# Design review: an antibody Fv against a phosphopantetheine-containing protein

The target is a phosphopantetheine-containing protein from the FCB group, and the binder is an antibody Fv, a paired heavy-chain and light-chain variable domain. No laboratory measurement stands behind this review: the structures are predicted, and every effect is called from the structure model's own rating of the interface.

Target sequence: MREKLLAYLADRIDGTELEDDTPIFSSGLIDSFDMVDLVLFIEKEAGLEMQAAEITLENFDSLGKILAFVETRSAT

Starting design, heavy chain then light chain: VH: EVKLVESGGGLVQPGGSRKLSCAASGFTSSALFMAWVRQAPGKGPEWVAFILVKLDLIYYADTVTGRFTISRENAKNTLYLEMSSLRSEDTAMYYCARNDGERRSPSGLDYWGQGTSVTVSS VL: DVVMTQTPLSLPVSLGDQASISCRSSQSLVRSPSNIRLHWYLQKPGQSPKLLIYKLSNRASGVPDRFSGSGSGTDFTLKISRVEAEDLGVYFCSQTLQNTMTFGGGTKLEIK

In silico complex, binder last:
Amino acid sequence: MREKLLAYLADRIDGTELEDDTPIFSSGLIDSFDMVDLVLFIEKEAGLEMQAAEITLENFDSLGKILAFVETRSAT
Amino acid sequence: EVKLVESGGGLVQPGGSRKLSCAASGFTSSALFMAWVRQAPGKGPEWVAFILVKLDLIYYADTVTGRFTISRENAKNTLYLEMSSLRSEDTAMYYCARNDGERRSPSGLDYWGQGTSVTVSS
Amino acid sequence: DVVMTQTPLSLPVSLGDQASISCRSSQSLVRSPSNIRLHWYLQKPGQSPKLLIYKLSNRASGVPDRFSGSGSGTDFTLKISRVEAEDLGVYFCSQTLQNTMTFGGGTKLEIK
């Protein structure tokens, strides 16, 4: 998952080195249009279906948060 | 095949209300975003409202904020636009539009309906 | 708000001519080299708009390769290498930044 997500984000974020805690949505590196596409990418790759209430800055504003969220949802 | 069909337009007096509907059929994938776009005679298109479906995020143009409400009914594959406090400036053809759900980098509106006309006149 | 300005308002051509339509934005539409939020639509008489080009230079399904989009930061061009009768109509540029969608005022491609 990490490698796929890094490749996906690198294509959309110009010139920025991504660390696990780099803010991606709150920093403006990706916008709401990009976030919708990111959610669909994650759903496809992880076999998940997410509700709007789960798609929050707490869960999605960095690589580390996204990976932790996917790990938690895949365990259930 | 795929189509979007708008309905609910017509003649209305200033200050009046209308509810537009957009029925989607034939699509094999869900939209990432759906929009209402209007076009006054002889003018370019003007975005009214859009919804980013998965995020349940809704955005309105400044010209309609507080007067118009976009909503969806998933069970019927239907997008709505509730319009109130209508003004002559709201006179336009109203289009429903959505992206192609198979395109991974969506920003354009791939599918448009034929439109429904709203005329605000005393 | 991002303002989109198109020139010319009208572009008379003969069939077979090359045509160029300009669009300028009030701020940069670049998110990354592959994510430039500029799109083009064609509206034929009596029809709704149809997506022609998305994200600067990507042709939508069924759009012939005589259509090409290019540009930088705030200045964009749609080119038609050989105009055909089916290309006549009004062309609109559009942007999708800052959770908005705005359109240019249009360029009418018409026969001389």
């Amino acid at each position: 998952m990490r490698e796929k997500l890094l490749a996906y984000l690198a294509d959309r974020i110009d010139g920025t080195e991504l660390e696990d805690d780099t803010p991606i949505f709150s920093s403006g590196l990706i916008d709401s249009f990009d976030m919708v596409d990111l959610v669909l990418f994650i759903e496809k790759e992880a076999g998940l279906e997410m509700q709007a209430a789960e798609i929050t800055l707490e869960n999605f504003d960095s690589l580390g948060k996204i990976l932790a969220f996917v790990e938690t949802r895949s365990a259930t | 095949e795929v189509k979007l069909v708008e309905s609910g337009g017509g003649l209305v007096q200033p200050g009046g209300s209308r509810k537009l509907s957009c029925a989607a059929s034939g699509f094999t994938s869900s939209a990432l975003f759906m929009a209402w776009v209007r076009q006054a005679p002889g003018k370019g298109p003007e975005w009214v409202a859009f919804i980013l479906v998965k995020l349940d995020l809704i955005y309105y143009a400044d010209t309609v904020t507080g007067r118009f409400t976009i909503s969806r009914e998933n069970a019927k594959n239907t997008l709505y636009l509730e319009m109130s406090s209508l003004r002559s400036e709201d006179t336009a053809m109203y289009y429903c539009a959505r992206n192609d759900g198979e395109r991974r980098s969506p920003s354009g509106l791939d599918y448009w309906g034929q439109g429904t006309s709203v005329t605000v006149s005393s | 708000d991002v303002v989109m300005t198109q020139t010319p308002l009208s572009l008379p051509v003969s069939l077979g001519d090359q045509a160029s339509i300009s669009c300028r934005s009030s701020q940069s539409l670049v998110r990354s080299p592959s994510n430039i939020r500029l799109h083009w639509y064609l509206q034929k008489p009596g029809q709704s708009p149809k997506l022609l080009i998305y994200k600067l230079s990507n042709r939508a399904s069924g759009v012939p390769d005589r259509f090409s989009g290019s540009g930088s930061g705030t200045d964009f061009t749609l080119k038609i290498s050989r105009v055909e009768a089916e290309d006549l109509g009004v062309y609109f540029c559009s942007q999708t930044l800052q959770n908005t969608m705005t359109f240019g005022g249009g360029t009418k491609l018409e026969i001389k």

Residues are numbered sequentially along each chain shown. The site poses a mixed chemical problem. Target Phe33, Val36, Leu40 and Ile55 offer greasy surface, while Asp11, Asp14, Asp31, Asp34, Asp37 and Glu43 surround it with negative charge. A binder must bury the first group without leaving the second unanswered. Each candidate below changes the best design so far.

## 1. Heavy-chain F50Q, L52E and R104E

In CDR-H2, heavy-chain Phe50 packs against target Phe33, and heavy-chain Leu52 lies against target Ser32, Phe33 and Val36. Heavy-chain Arg104, in CDR-H3, sits near target Lys44, a like charge. In the presence of F50Q, L52E and R104E, binding to the target appears diminished in the prediction, and the starting design stands. The model no longer places the binder confidently, so no new contacts can be read. A likely reason is that polar and charged side chains suit the greasy surface around Phe33 poorly.

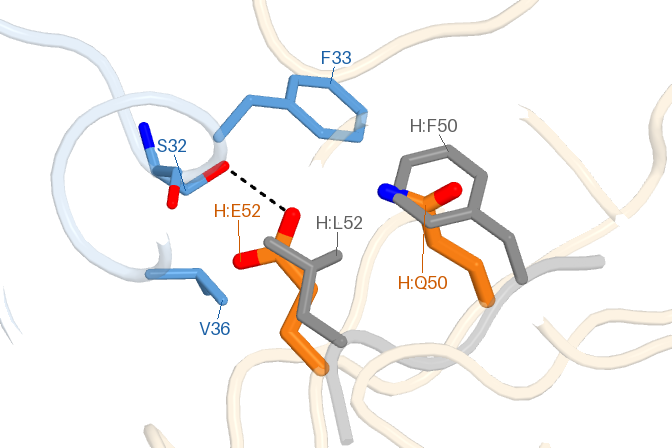
Heavy-chain L52E and F50Q near target Ser32, Phe33 and Val36, with old side chains gray, new ones orange and target residues blue. In every panel, a dashed line is a polar contact in that particular model; the discussion ignores those that don't recur across predictions.

## 2. Heavy-chain S105K with light-chain V30F and N99D

Heavy-chain Ser105 in CDR-H3 only grazes target Arg12 and Asp37. Light-chain Val30 in CDR-L1 has no steady contact, and light-chain Asn99 in CDR-L3 hydrogen-bonds to target Ser32. When S105K, V30F and N99D are applied, contact with the target should strengthen, by the model's estimate, and this candidate becomes the best design so far. Phe30 now packs on target Asp14. Asp99 keeps the Ser32 bond and adds one to that residue's backbone, despite lying near the like charge of Asp31. The extra contacts plausibly help, though the three changes cannot be separated.

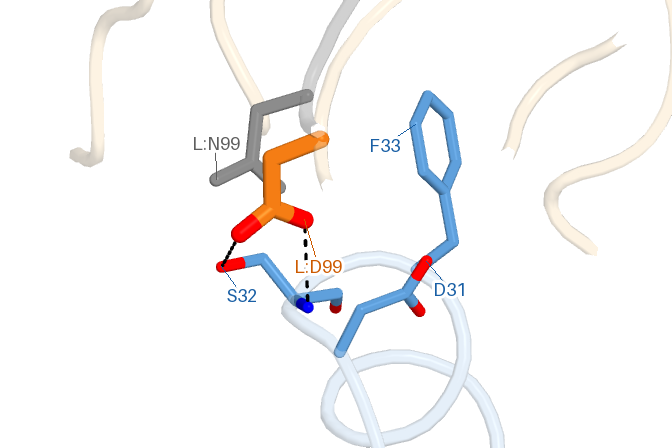
Light-chain N99D near target Asp31, Ser32 and Phe33.

## 3. Heavy-chain F33K, D56N and R104K

Heavy-chain Phe33, in CDR-H1, stacks against the target's own Phe33. Heavy-chain Asp56 in CDR-H2 grazes target Ala52, and heavy-chain Arg104 grazes target Asp37 and Leu40. There is reason to expect, from the computed ranking, that F33K, D56N and R104K make binding to the target weaker; the second candidate remains the best design so far. Lys33 gains a salt bridge to target Asp37, but Lys104 has no steady contact, and light-chain Asp99 loses its bond to the Ser32 side chain. The new charge pair apparently does not repay the losses.

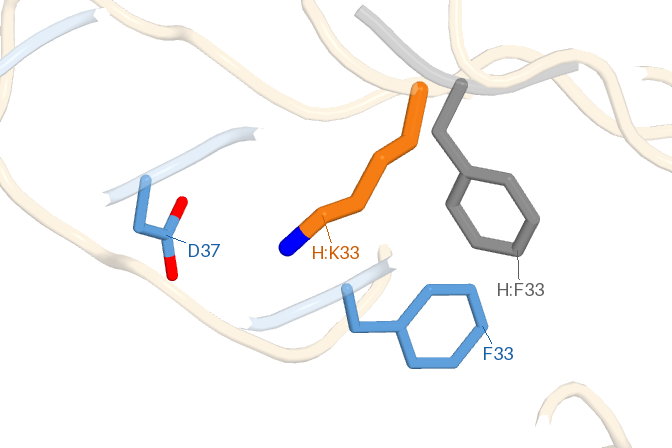
Heavy-chain F33K near target Phe33 and Asp37.

## 4. Heavy-chain L32V and L52A with light-chain L97D

Heavy-chain Leu32 in CDR-H1 packs on target Leu40, and heavy-chain Leu52 still covers target Ser32, Phe33 and Val36. Light-chain Leu97, in CDR-L3, brushes target Asp31. In the presence of L32V, L52A and L97D, predicted binding to the target appears greatly diminished, so the best design so far is unchanged. Confident placement is lost again, and with it any view of new contacts. The shorter Val32 and Ala52 probably offer too little greasy surface, and Asp97 would bring negative charge towards Asp31.

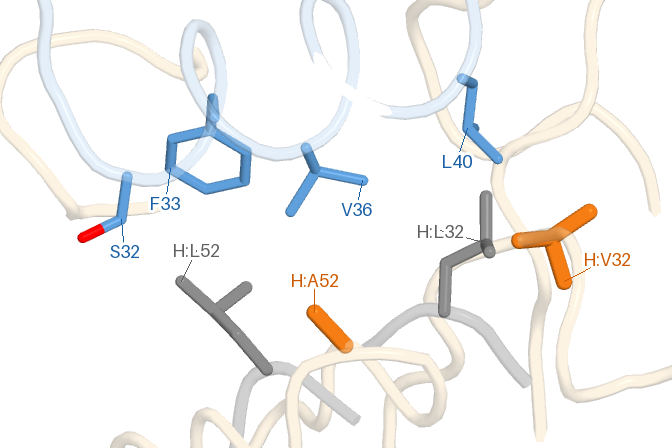
Heavy-chain L52A and L32V near target Ser32, Phe33, Val36 and Leu40.

## 5. Heavy-chain M34E and L55I with light-chain L97S

Heavy-chain Met34 in CDR-H1 has no steady contact. Heavy-chain Leu55 in CDR-H2 packs on target Ser32, Met35, Val36 and Ile55, while light-chain Leu97 brushes Asp31. When M34E, L55I and L97S are applied, contact with the target should strengthen, according to the model, and the candidate is carried forward as the best design so far. Ile55 covers the same four residues, Ser97 still brushes Asp31, and Glu34 touches nothing steadily. The contacts do not explain the gain.

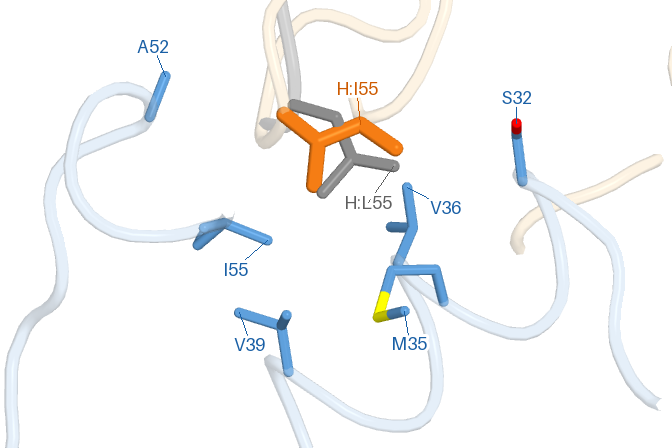
Heavy-chain L55I near target Ser32, Met35, Val36, Val39, Ala52 and Ile55.

## 6. Heavy-chain A31P, F33T and K105S with light-chain T96S

Heavy-chain Ala31 and Lys105 make no steady contact. Heavy-chain Phe33 and light-chain Thr96, the latter in CDR-L3, both pack on target Phe33. There is reason to expect, on the computed evidence, that A31P, F33T, K105S and T96S make binding to the target stronger, and this candidate becomes the best design so far. Thr33 only grazes target Phe33 and Ser96 keeps its packing, while heavy-chain Pro106 now packs on Phe33, Val36 and Asp37. The smaller Thr33 may leave room for Pro106, although heavy-chain Leu32 gives up its contact with Val36.

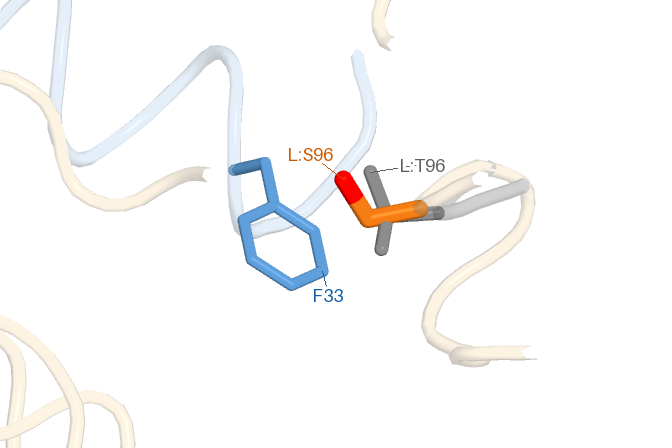
Light-chain T96S near target Phe33.

## 7. Heavy-chain L32R with light-chain F30Y and S97G

Heavy-chain Leu32 packs on target Leu40, light-chain Phe30 on target Asp14, and light-chain Ser97 brushes Asp31. In the presence of L32R, F30Y and S97G, binding to the target appears diminished in the prediction, and the sixth candidate is kept. Arg32 packs on Val36 and Leu40 and forms a salt bridge with Asp37; Tyr30 adds a hydrogen bond to Asp14. Heavy-chain Pro106, however, loses Phe33 and Val36. The new polar contacts probably do not make up for that lost packing.

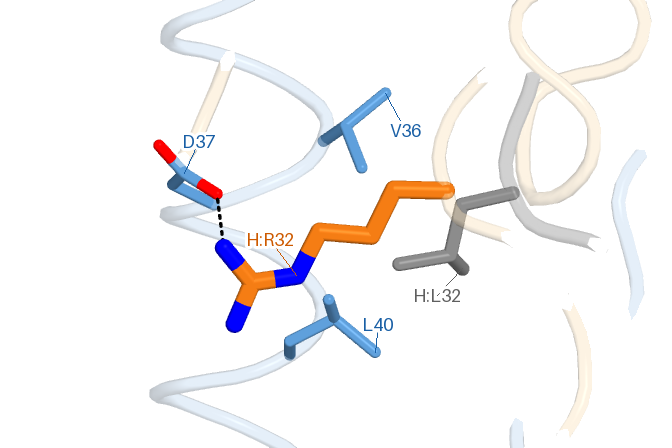
Heavy-chain L32R near target Val36, Asp37 and Leu40.

## 8. Light-chain R31Y, S32R and D99Y

In CDR-L1, light-chain Arg31 makes a salt bridge with target Asp34 and a hydrogen bond to the Leu29 backbone. Its neighbor Ser32 packs on target Asp11 and Arg12 and bonds to the Asp11 backbone. Light-chain Asp99 bonds to Ser32, side chain and backbone. When R31Y, S32R and D99Y are applied, contact with the target should weaken, the model suggests, and the best design so far holds. Arg32 takes over both polar contacts of Arg31, but Tyr31 and Tyr99 find no steady partner. Losing the Asp99 bonds to Ser32 is a plausible cost.

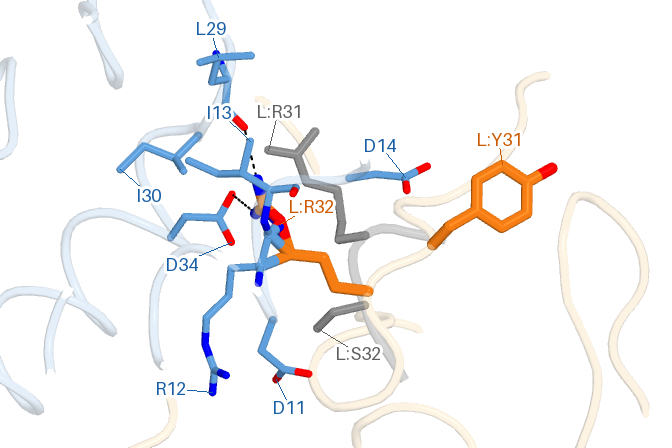
Light-chain S32R and R31Y near target Asp11, Arg12, Ile13, Asp14, Leu29, Ile30 and Asp34.

## 9. Heavy-chain I55P, L57I and Y59L with light-chain R37Y

All three heavy-chain positions lie in CDR-H2: Ile55 packs on target Ser32, Met35, Val36 and Ile55, Leu57 grazes Phe25 and Ser32, and Tyr59 packs on and hydrogen-bonds to Ser32. Light-chain Arg37 in CDR-L1 bridges target Asp31 and Asp34 and packs on Phe33. There is reason to expect, from the modelled interface, that I55P, L57I, Y59L and R37Y make binding to the target weaker, and nothing is carried forward. Pro55 loses Ser32, Ile57 packs there, and Leu59 shifts to Phe33. Tyr37 bonds to Asp34 but cannot supply arginine's positive charge, a likely part of the loss.

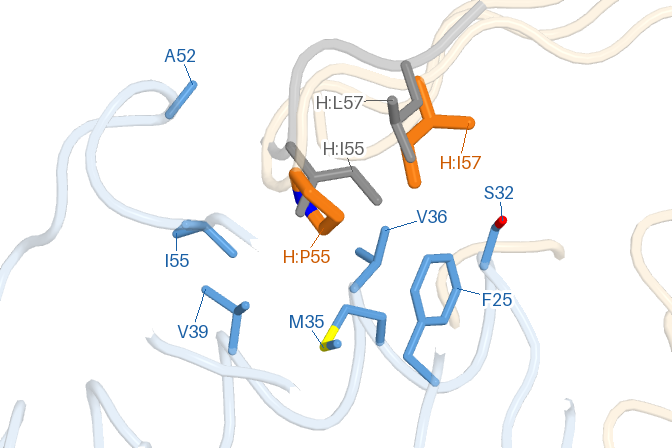
Heavy-chain I55P and L57I near target Phe25, Ser32, Met35, Val36, Val39, Ala52 and Ile55.

## 10. Heavy-chain L57I with light-chain S34K, R37L and T100I

Light-chain Ser34 in CDR-L1 hydrogen-bonds to target Asp11 and Arg12, and light-chain Arg37 holds its salt bridges to Asp31 and Asp34. Heavy-chain Leu57 grazes Phe25 and Ser32; light-chain Thr100, in CDR-L3, grazes Phe33. In the presence of L57I, S34K, R37L and T100I, predicted binding to the target appears diminished, leaving the best design so far in place. Leu37 keeps only Phe33, Lys34 merely grazes Asp11, and Ile57 and Ile100 behave like their predecessors. Light-chain Arg31 gains a bridge to Asp31, which probably replaces only part of the lost charge pairing.

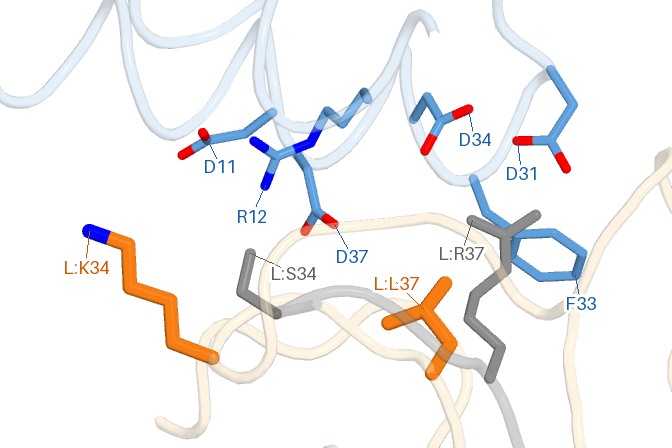
Light-chain R37L and S34K near target Asp11, Arg12, Asp31, Phe33, Asp34 and Asp37.

## 11. Heavy-chain F50W and L52T with light-chain S32T

Heavy-chain Phe50 packs on target Phe33, heavy-chain Leu52 on Ser32, Phe33 and Val36, and light-chain Ser32 on Asp11 and Arg12, with a bond to the Asp11 backbone. When F50W, L52T and S32T are applied, contact with the target should weaken greatly, in the model's view, and the best design so far stays. Trp50 reaches Ser32 as well as Phe33, and Thr32 keeps its backbone bond while trading Arg12 for Asp14. Thr52, though, retains only Val36. A smaller, more polar side chain there probably covers the greasy surface less well.

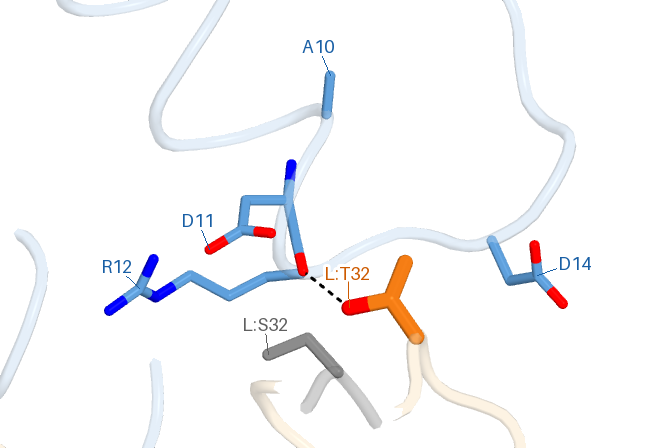
Light-chain S32T near target Ala10, Asp11, Arg12 and Asp14.

## 12. Heavy-chain L52W and R104F with light-chain S32L and R37Y

Heavy-chain Leu52, light-chain Ser32 and light-chain Arg37 hold the contacts already described; heavy-chain Arg104 grazes target Leu40. There is reason to expect, as computed, that L52W, R104F, S32L and R37Y make binding to the target much weaker, so the best design so far remains. Trp52 packs only on Val36, Phe104 just grazes Asp37 and Leu40, Leu32 loses its bond to Asp11, and Tyr37 keeps Phe33 but neither aspartate. Tryptophan's bulk may fit badly at position 52, though the other losses could matter as much.

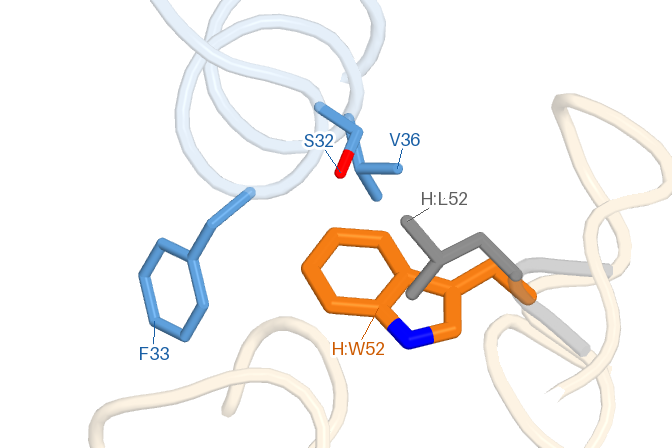
Heavy-chain L52W near target Ser32, Phe33 and Val36.

## 13. Heavy-chain L57A and Y59F with light-chain R31E

Heavy-chain Leu57 grazes target Phe25 and Ser32, heavy-chain Tyr59 packs on and bonds to Ser32, and light-chain Arg31 pairs with Asp34 and the Leu29 backbone. In the presence of L57A, Y59F and R31E, binding to the target appears unaffected in the prediction, and the best design so far is retained. Ala57 has no steady contact, Phe59 keeps the packing without the bond, and Glu31 sits near the like charge of Asp34. Light-chain Arg37, still available to Asp34, may cushion the change.

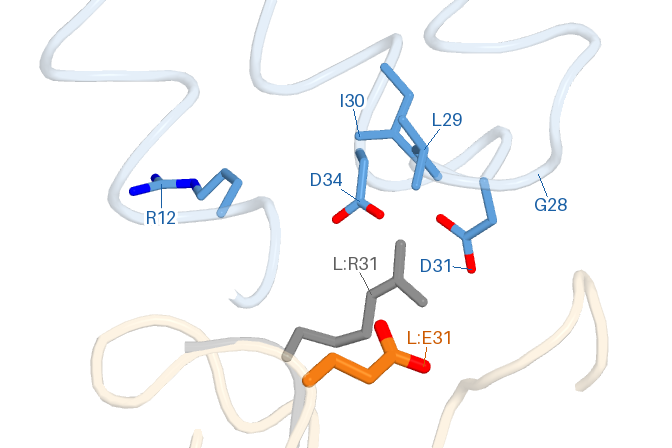
Light-chain R31E near target Arg12, Gly28, Leu29, Ile30, Asp31 and Asp34.

## 14. Heavy-chain D56E and L57F with light-chain R31K

Heavy-chain Asp56 grazes target Ala52, heavy-chain Leu57 grazes Phe25 and Ser32, and light-chain Arg31 again pairs with Asp34 and the Leu29 backbone. When D56E, L57F and R31K are applied, contact with the target should persist unchanged, by the model's estimate, and the best design so far is kept. Glu56 packs on Ala52 and Phe57 on Phe25. Lys31 preserves both earlier contacts, as its matching positive charge would suggest, and adds a backbone-to-backbone bond with Asp14.

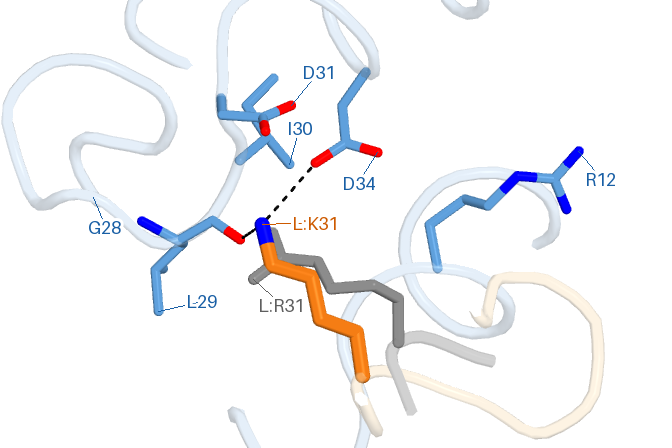
Light-chain R31K near target Arg12, Gly28, Leu29, Ile30, Asp31 and Asp34.

## 15. Heavy-chain L52M with light-chain F30L, K55H and S96K

Heavy-chain Leu52 covers target Ser32, Phe33 and Val36; light-chain Phe30 packs on Asp14, light-chain Lys55 in CDR-L2 grazes Asp37, and light-chain Ser96 packs on Phe33. There is reason to expect, on the predicted ranking, that L52M, F30L, K55H and S96K make binding to the target much weaker, and the change set is not carried forward. Met52 and Lys96 keep their partners, but Leu30 and His55 have none. Heavy-chain Tyr59 loses its bond to Ser32, and Pro106 loses Phe33. These scattered losses may add up; no single change can be blamed.

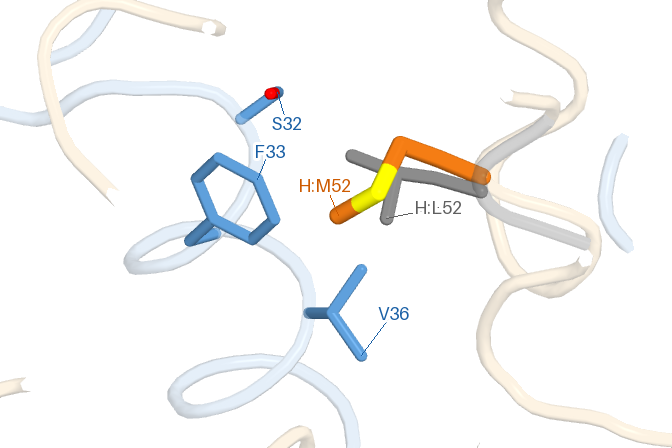
Heavy-chain L52M near target Ser32, Phe33 and Val36.

## The best design overall

The sixth candidate finishes as the best design, predicted to be far better than the start. It carries heavy-chain A31P, F33T, M34E and L55I, and light-chain V30F, T96S, L97S and N99D.

Final design, heavy chain then light chain: VH: EVKLVESGGGLVQPGGSRKLSCAASGFTSSPLTEAWVRQAPGKGPEWVAFILVKIDLIYYADTVTGRFTISRENAKNTLYLEMSSLRSEDTAMYYCARNDGERRSPSGLDYWGQGTSVTVSS VL: DVVMTQTPLSLPVSLGDQASISCRSSQSLFRSPSNIRLHWYLQKPGQSPKLLIYKLSNRASGVPDRFSGSGSGTDFTLKISRVEAEDLGVYFCSQSSQDTMTFGGGTKLEIK

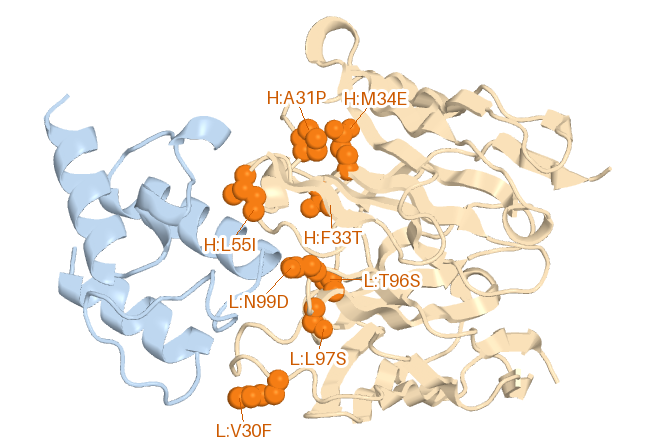
The whole final complex, target pale blue and binder pale orange, with side chains that differ from the start shown as orange spheres.

## What this target wants from a binder

The predictions favor a greasy heavy-chain center. Position 52 is best left as leucine: Glu, Ala, Thr, Trp and Met all accompany losses, though never alone. Leucine at 32 and a branched, greasy residue at 55 also look sound, whereas proline at 55 appears only in a weaker candidate. Phenylalanine at 50 packs well, but its replacements always coincide with changes at 52. Position 33 needs no aromatic, since threonine sits in the best design.

On the light chain, the predictions favor a positive charge at 37, facing Asp31 and Asp34; Tyr and Leu there appear only in weaker candidates. Aspartate at 99, bonding to Ser32, and phenylalanine at 30, against Asp14, also belong to the best design. Small, polar serines at 32 and 34 are the safer choice beside Asp11 and Arg12. Light-chain 31 and heavy-chain 57 seem more forgiving, within the combinations tried.

What to avoid is polarity or poorly fitting bulk at heavy-chain 52, and giving up the charge at light-chain 37. A new salt bridge is no guarantee either: those gained by lysine at heavy-chain 33 and arginine at heavy-chain 32 both come with weaker predicted binding.